# Mutational analysis of a minibinder against a DUF2490 protein

The target is a DUF2490 domain-containing protein from Bacteroidota.

Target sequence: MRIRIYLLLLAILFNFVSYAQTDPSTWIELGFSKKVVKNLKVEFNPELRLFCDFKMDTYILEGGLSYKLHKYLTIAGYYRYEKEWDYKKSTGAYKGQVASNRIAFDAKSGFDLNRFDFQFRLRYTNGADFDQTTDDKASYFRYRAKIDYDIKGSKFAPYFSVEAFHDLILDHVDKVRYTGGLSYPINDRHELGLFYRFQDYSEADKSGTNIIGIGYSLKF

Starting binder sequence: DAEEAAAEIRKRYVRAQIRRYLRTADQDPNALDLEDMSEAELAAVIKQLLDQAENNDDDDDGDSRRTRDAYYPLKQYYRLWQARQ

Predicted structure:
């Protein structure tokens, strides 16, 4: 039974890679966390984004706190620093870089049903480029639902999530993010991940973004 | 009221996005006096910018990803403004 499930997971993963199409971006997501007192965690989440040719796209440094208020409710707050590289579309020539910051506040809930784990997150964000006035701050609500499956006798855990990005200033959903992947808890402290992500934009002329990503998390 | 406040927030945001677009398109972000414009006047400015971008479409190799990322919020504003009319 276990071998058949692994083969099915590999076939599903292979289909995701096939649908990634040509020219996927690469995202590397790291997570570091420590429970500092009961119900309170400190988090640090660096991230690197590369274009399909492995040119620098963005790096992100995010830090914050999360607090489990209740069995079904966790809240969190984060500060996020980003630096983004810009290039000419036609030549690929470097044009410069822009730094920005963002605050985020989360409310998270979830439950298990048999071998399925369901997670829901509401996130508020507010942020802008450093070289901009405060008047150009973007504000979003982000709505995320995630499902994980606990395979009997296996450390591989497939998951799928969908997240809608609701622009609060213009009052519309401008992006939906789909993620499918596998997580592998090496042990109680270390976890690896491999995922495919697709970002679908409401603007018809804006092409969707294909992403292949790697995750690593460490709980101190 | 709530709608009037929302409109002021949208106008401030849109003025900043117009300036961001002009700057990323290597134009003077202060070339236009946007501060006293109504939403209709800002939409008209945006329409002109969108038309210019379409006329320079496939052969404008000067465009960057930041120019295009600034372009789409303006396009979204214009469409949503039209829908409210």
């Amino acid at each position: 039974m276990r071998i058949r499930i692994y083969l099915l997971l590999l076939a599903i993963l292979f289909n995701f890679v096939s649908y990634a199409q040509t020219d996927p971006s690469t995202w590397i997501e790291l997570g570091f966390s420590k429970k500092v007192v009961k119900n309170l965690k400190v988090e640090f989440n660096p991230e690197l984004r590369l274009f399909c040719d492995f040119k620098m796209d963005t790096y992100i440094l995010e830090g914050g706190l999360s607090y489990k208020l209740h069995k079904y409710l966790t809240i969190a707050g984060y500060y996020r620093y980003e630096k983004e590289w810009d290039y000419k579309k036609s030549t690929g020539a470097y044009k410069g870089q822009v730094a920005s910051n963002r605050i985020a506040f989360d409310a998270k809930s979830g439950f298990d049903l048999n071998r399925f784990d369901f997670q829901f997150r509401l996130r508020y964000t507010n942020g802008a480029d450093f070289d901009q006035t405060t008047d150009d701050k973007a504000s979003y609500f982000r709505y995320r639902a995630k499902i994980d499956y606990d395979i009997k006798g296996s450390k591989f855990a497939p998951y799928f999530s969908v997240e809608a990005f609701h622009d609060l200033i213009l009052d519309h959903v401008d992006k939906v993010r789909y993620t499918g992947g596998l997580s592998y808890p090496i042990n109680d402290r270390h976890e690896l991940g491999l995922f495919y992500r697709f970002q679908d934009y409401s603007e018809a002329d804006k092409s969707g973004t294909n992403i292949i990503g790697i995750g690593y998390s460490l709980k101190f | 009221d709530a709608e009037e406040a929302a409109a002021e927030i949208r106008k401030r945001y849109v003025r900043a996005q117009i300036r961001r677009y002009l700057r990323t398109a290597d134009q003077d972000p202060n070339a236009l006096d946007l501060e006293d414009m109504s939403e209709a006047e800002l939409a008209a400015v945006i329409k002109q910018l969108l038309d210019q971008a379409e006329n320079n479409d496939d052969d404008d190799d000067g465009d960057s990803r930041r120019t295009r990322d600034a372009y789409y919020p303006l396009k979204q504003y214009y469409r949503l403004w039209q829908a409210r009319q």

All structures and outcomes described here are computed predictions, not measurements.

## Y13F + R23T

Y13F + R23T leaves predicted stability about unchanged, so the starting design remains the reference. In binder helix 1, F13 keeps the tyrosine's packing against target I169 and L170 and adds D136 and K137, suggesting that the hydroxyl is dispensable. Binder R23 only grazes target Q132, so little is lost when T23 makes no lasting contact.

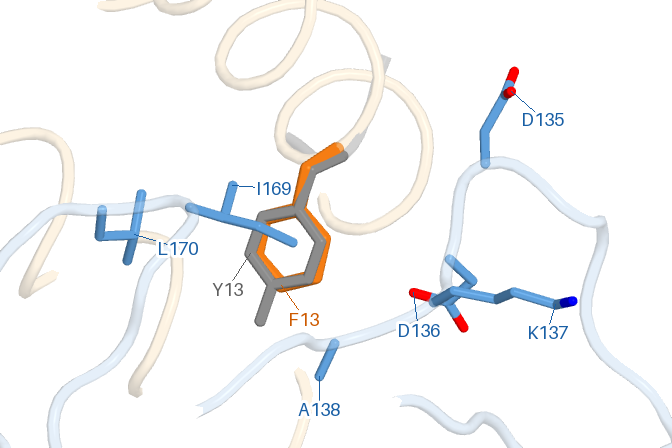
Y13F beside target D136, K137, I169 and L170, with the old side chain gray, the new one orange and target residues blue. Dashes in these pictures mark polar contacts in a single prediction; the description keeps to bonds found in a majority of the models.

## G62D + R66P

The calculation disfavors G62D + R66P, and the variant is dropped. Binder R66, in helix 3, forms a salt bridge with target D129, packs against V98 and hydrogen-bonds to D86 through its backbone. Proline, lacking both charge and an amide hydrogen, keeps none of these. That loss probably outweighs the new hydrogen bonds from binder loop residue D62 to the backbone of target K88 and K89.

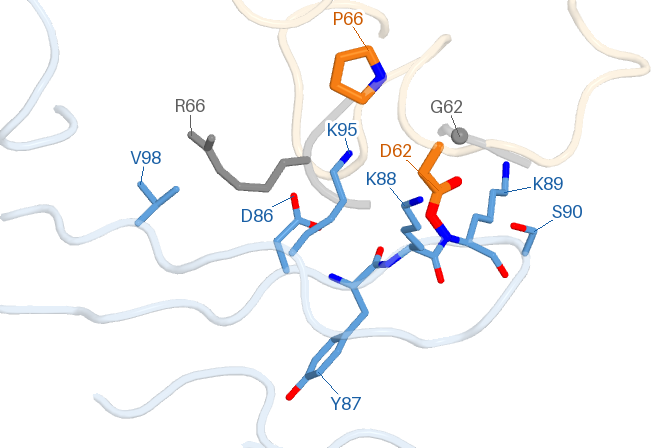
G62D + R66P with target D86, K88, K89 and V98.

## Q76R + Y77F

Q76R + Y77F is about neutral in the calculation and is not retained. Binder Q76 rests on target H172, whereas R76 also forms salt bridges with target D167, D174 and E203. However, binder K75 and R79 lose their bridges to E203, so the arginine may partly be redistributing charge pairs. Binder F77 packs against target L170 as the tyrosine does.

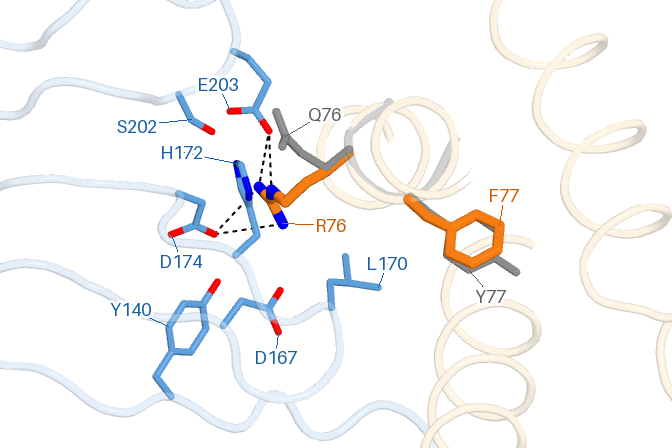
Q76R + Y77F with target D167, L170, H172, D174 and E203.

## L50I + R68E

L50I + R68E is predicted to stabilize the complex and becomes the reference. Binder R68 holds a positive charge close to target K89, and glutamate turns this repulsion into a salt bridge. Binder position 50, in helix 2, has no persistent target contact with either side chain. The charge reversal is therefore the likelier cause, although it is not tested alone.

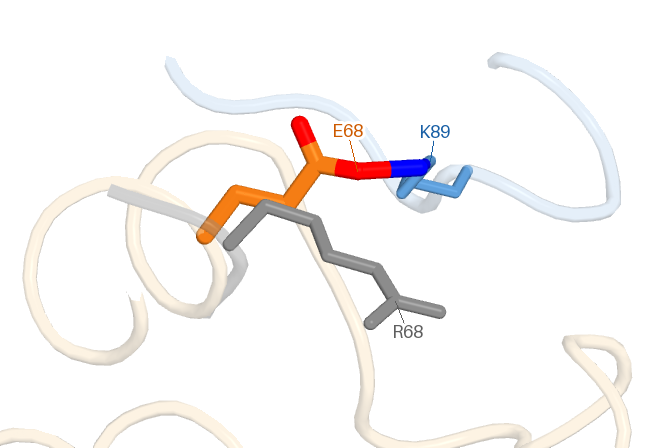
R68E with target K89.

## T24A + D63V + P73D

T24A + D63V + P73D is favored by the calculation, and all three mutations enter the reference. Binder T24 only brushes target K95, while A24 hydrogen-bonds to it through the backbone. Binder V63 preserves the backbone pairing with target K89 and adds packing, plausibly along the lysine's aliphatic stem. Binder D73 gives up the proline's marginal contact with target L170.

Elsewhere, binder D69 gains a salt bridge to target K206 and binder Y72 a hydrogen bond to the backbone of target D205, while binder R20 loses its bridge to target D129. The gain cannot be assigned to one mutation.

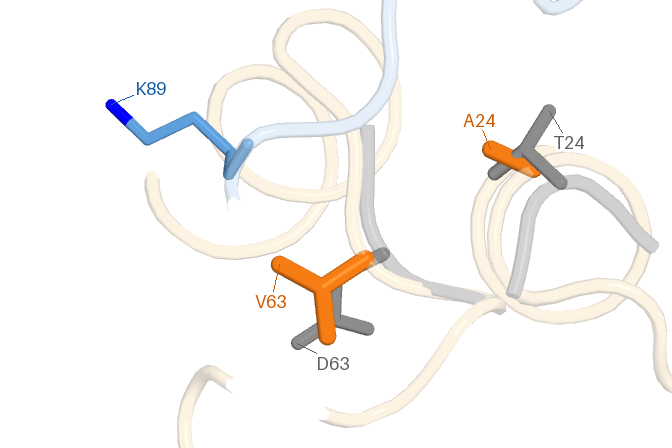
D63V + T24A, shown with target K89.

## R65E + Y72L + R79L

R65E + Y72L + R79L is predicted to destabilize the complex strongly and is discarded. Binder R65 pairs with target D57 and E84 and packs against F51. Glutamate loses these contacts and brings negative charge to an acidic patch. Binder L72 still touches target D205 and K206 but lacks the tyrosine's hydrogen bond, and binder L79 forfeits the salt bridge to target E203. Each loss may contribute.

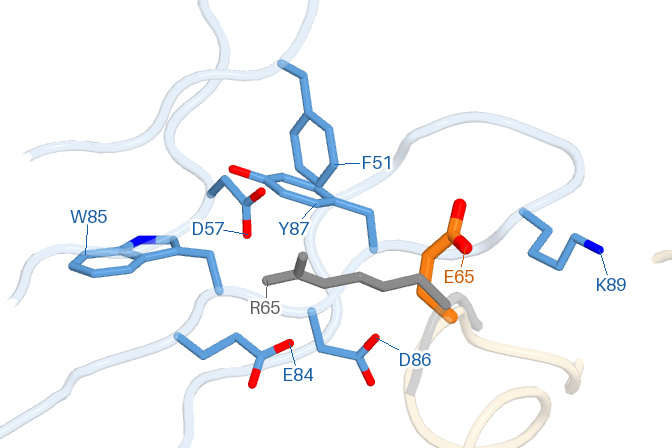
R65E with target F51, D57, E84 and K89.

## Q76R + Y77M

The calculation favors Q76R + Y77M, which becomes the reference. Binder R76 keeps the glutamine's packing against target H172 and exchanges a hydrogen bond to S202 for salt bridges with D167 and D174. Binder M77 maintains the contact with target L170.

The new charge pairs are a plausible source of the gain, yet Q76R is neutral alongside Y77F in the starting design. Its benefit may depend on the flexible methionine or on the mutations adopted in between.

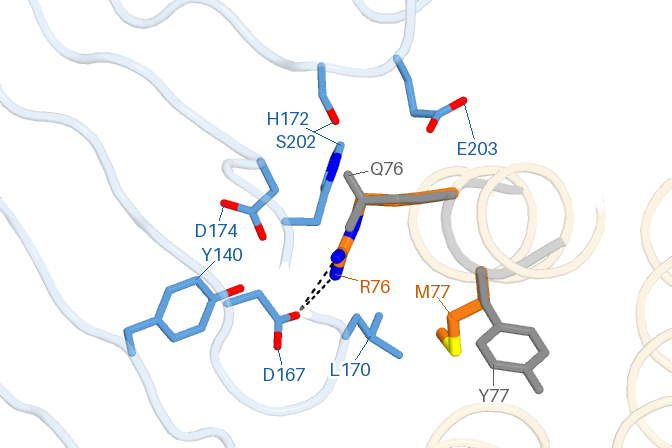
Q76R + Y77M with target D167, L170, H172 and D174.

## Y13R + K75Y

Y13R + K75Y is disfavored by the calculation, and the reference stands. Binder R13 gains a salt bridge to target D167 but loses the ring's packing against D136 and L170. Binder R76 meanwhile loses its own bridge to D167, suggesting competition for one carboxylate. Binder Y75 surrenders the lysine's bridge to target D205 and scarcely reaches E203.

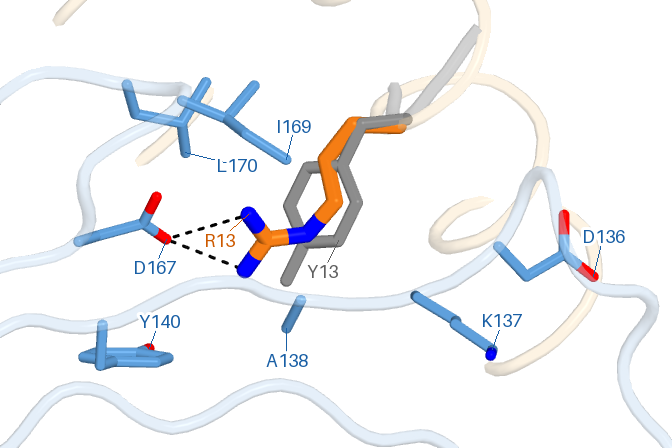
Y13R with target D136, D167, I169 and L170.

## R65H + K75R

With R65H + K75R, predicted stability hardly moves, and neither mutation is kept. Binder H65 loses the salt bridges to target D57 and E84 but retains packing against F51 and backbone hydrogen bonds with D86 and Y87. Binder R75 keeps the bridge to target D205 and adds one to E203. Either this compensates, or the charge at position 65 matters less than its contacts suggest.

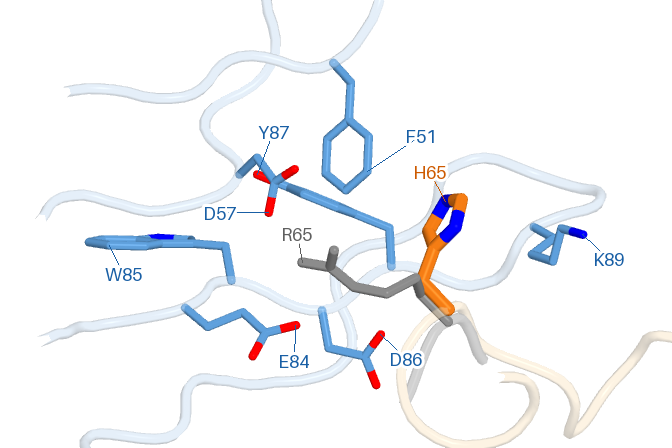
R65H with target F51, D57, E84 and Y87.

## Y13V + G62Y

The calculation strongly disfavors Y13V + G62Y, which is set aside. Binder Y13 spans target D136, A138, I169 and L170, whereas the short valine reaches only I169. Nearby, binder R10 and R12 lose their packing against target L170 and D135, respectively, consistent with a loosened helix 1. Binder Y62 leans on target K88 but lacks the glycine's backbone hydrogen bond to K95, so the loop may share the cost.

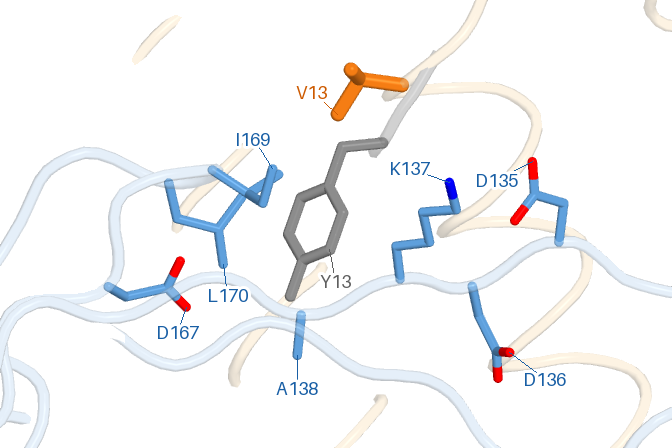
Y13V with target D136, A138, I169 and L170.

## D61P + Y72H

D61P + Y72H is neither favored nor disfavored by the calculation, leaving the reference in place. Binder position 61 skims target K88 as either residue. Binder H72 preserves the packing against target D205 and K206 and also hydrogen-bonds to D205, so a smaller aromatic ring appears sufficient.

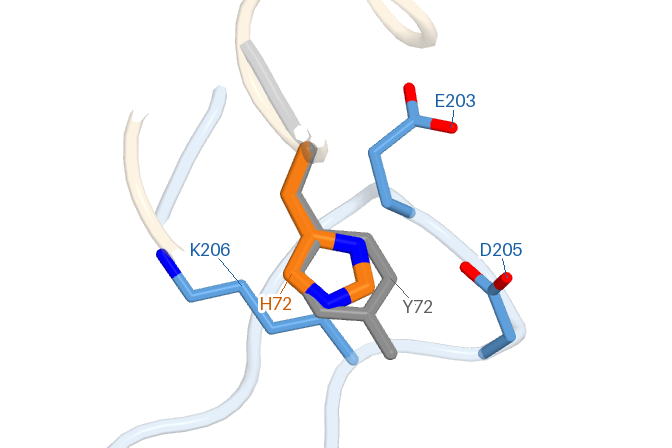
Y72H with target E203, D205 and K206.

## Q17N + Y72F

Q17N + Y72F has no appreciable predicted effect and is not carried forward. Binder N17 loses only a glancing contact with target D136. Binder F72 cannot hydrogen-bond to the backbone of target D205 as tyrosine does, but still lies against D205 and K206. Ring packing thus seems more important here than the hydroxyl.

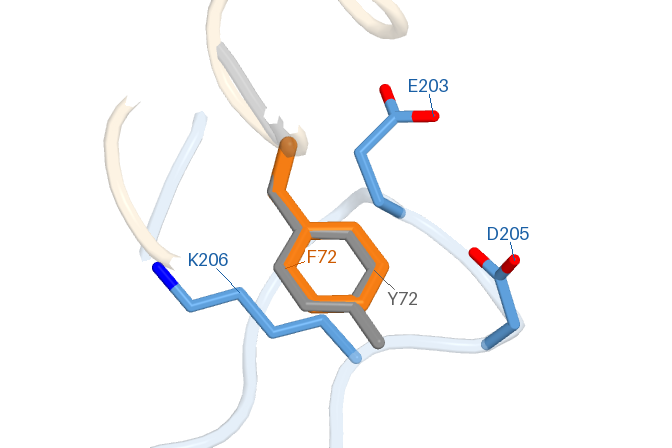
Y72F with target E203, D205 and K206.

## D61Q + K75D + L80E

For D61Q + K75D + L80E, a large destabilization is predicted, and the variant is rejected. Binder D75 loses the salt bridge to target D205, and binder R79 loses its bridge to target E203. Binder E80 keeps the leucine's contacts with target L170 and H172 and adds a hydrogen bond to the histidine, but sets a carboxylate against a hydrophobic side chain. Added negative charge near this acidic surface probably outweighs the new contacts of binder Q61 with target S90.

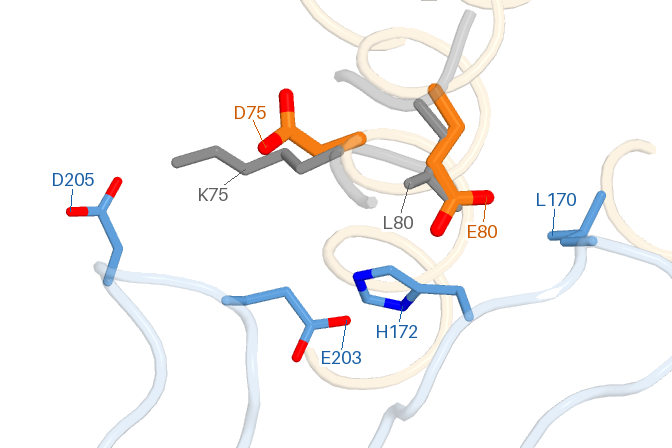
K75D + L80E with target L170, H172, E203 and D205.

## D59S + R65K + Y72A

D59S + R65K + Y72A is predicted to destabilize the complex, so the reference is unchanged. Binder K65 still engages target F51 and E84 but loses the salt bridge to D57 and the hydrogen bonds with W85 and Y87. Binder A72 is too small to reproduce the ring's packing against target D205 and K206. Either change is a likelier cause than D59S, which removes only a faint contact with target S90.

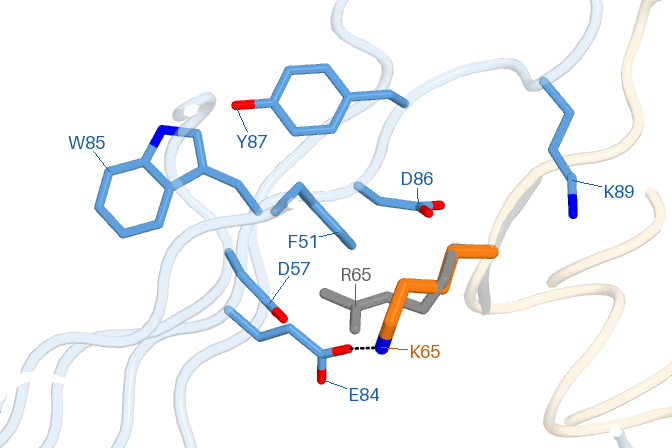
R65K with target F51, D57, E84, W85 and Y87.

## D1G + G62D

The calculation is essentially indifferent to D1G + G62D, which is not adopted. Binder position 1 makes no lasting target contact before or after. Binder D62 trades the glycine's backbone hydrogen bond to target K95 for bonds with K89, S90 and T91, while binder V63 loses its packing against K89. These changes may cancel. Tolerance of D62 here also points to proline as the liability in G62D + R66P.

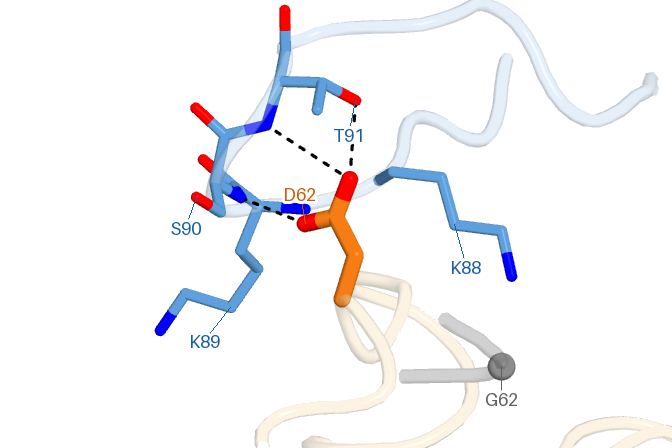
G62D with target K88, K89, S90 and T91, the old binder superimposed on the new pose.

## R65F + D69P

R65F + D69P is heavily disfavored by the calculation and is not kept. Binder F65 loses the salt bridges to target D57 and E84 and packs against F51, Y87 and K89, much like the tolerated H65. Contacts at this position therefore do not explain the difference. Binder P69 loses the bridge to target K206 and may distort helix 3, although the absence of K75R, which accompanies H65, could also matter.

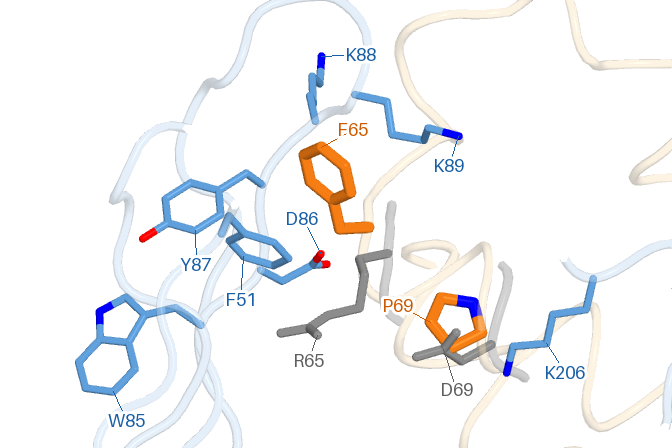
R65F + D69P with target F51, Y87, K89 and K206.

## Final design and target preferences

The best design carries T24A + L50I + D63V + R68E + P73D + Q76R + Y77M. The calculation strongly favors it over the start and models its interface with confidence.

Final binder sequence: DAEEAAAEIRKRYVRAQIRRYLRAADQDPNALDLEDMSEAELAAVIKQLIDQAENNDDDDDGVSRRTEDAYYDLKRMYRLWQARQ

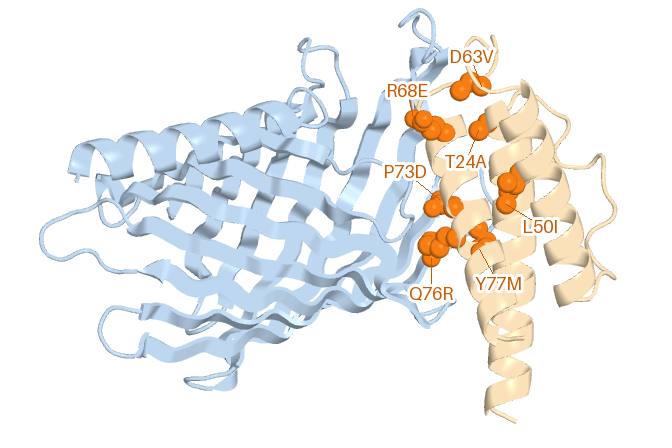
The whole final complex, with the target pale blue, the binder pale orange and side chains that differ from the start as orange spheres.

The predictions favor a helix 3 whose charges match the target locally. Binder R65 and R66 meet target D57, E84 and D129, binder R76 meets target D167 and D174, and binder K75 and R79 meet target D205 and E203. Opposite target K89, an acid appears preferable at binder position 68.

They also favor aromatic packing, with tyrosine or phenylalanine at binder position 13 against target I169 and L170, and tyrosine, phenylalanine or histidine at binder position 72 against target D205 and K206. Hydrophobic binder M77 and L80 cover target L170, while the backbone of binder residues 62–66 hydrogen-bonds to target D86, Y87, K89 and K95.

The changes to avoid are proline at binder position 66 or 69, nonaromatic residues at 13 or 72, and acids at 65, 75 or 80. Because every variant combines mutations, these preferences for individual positions remain inferences.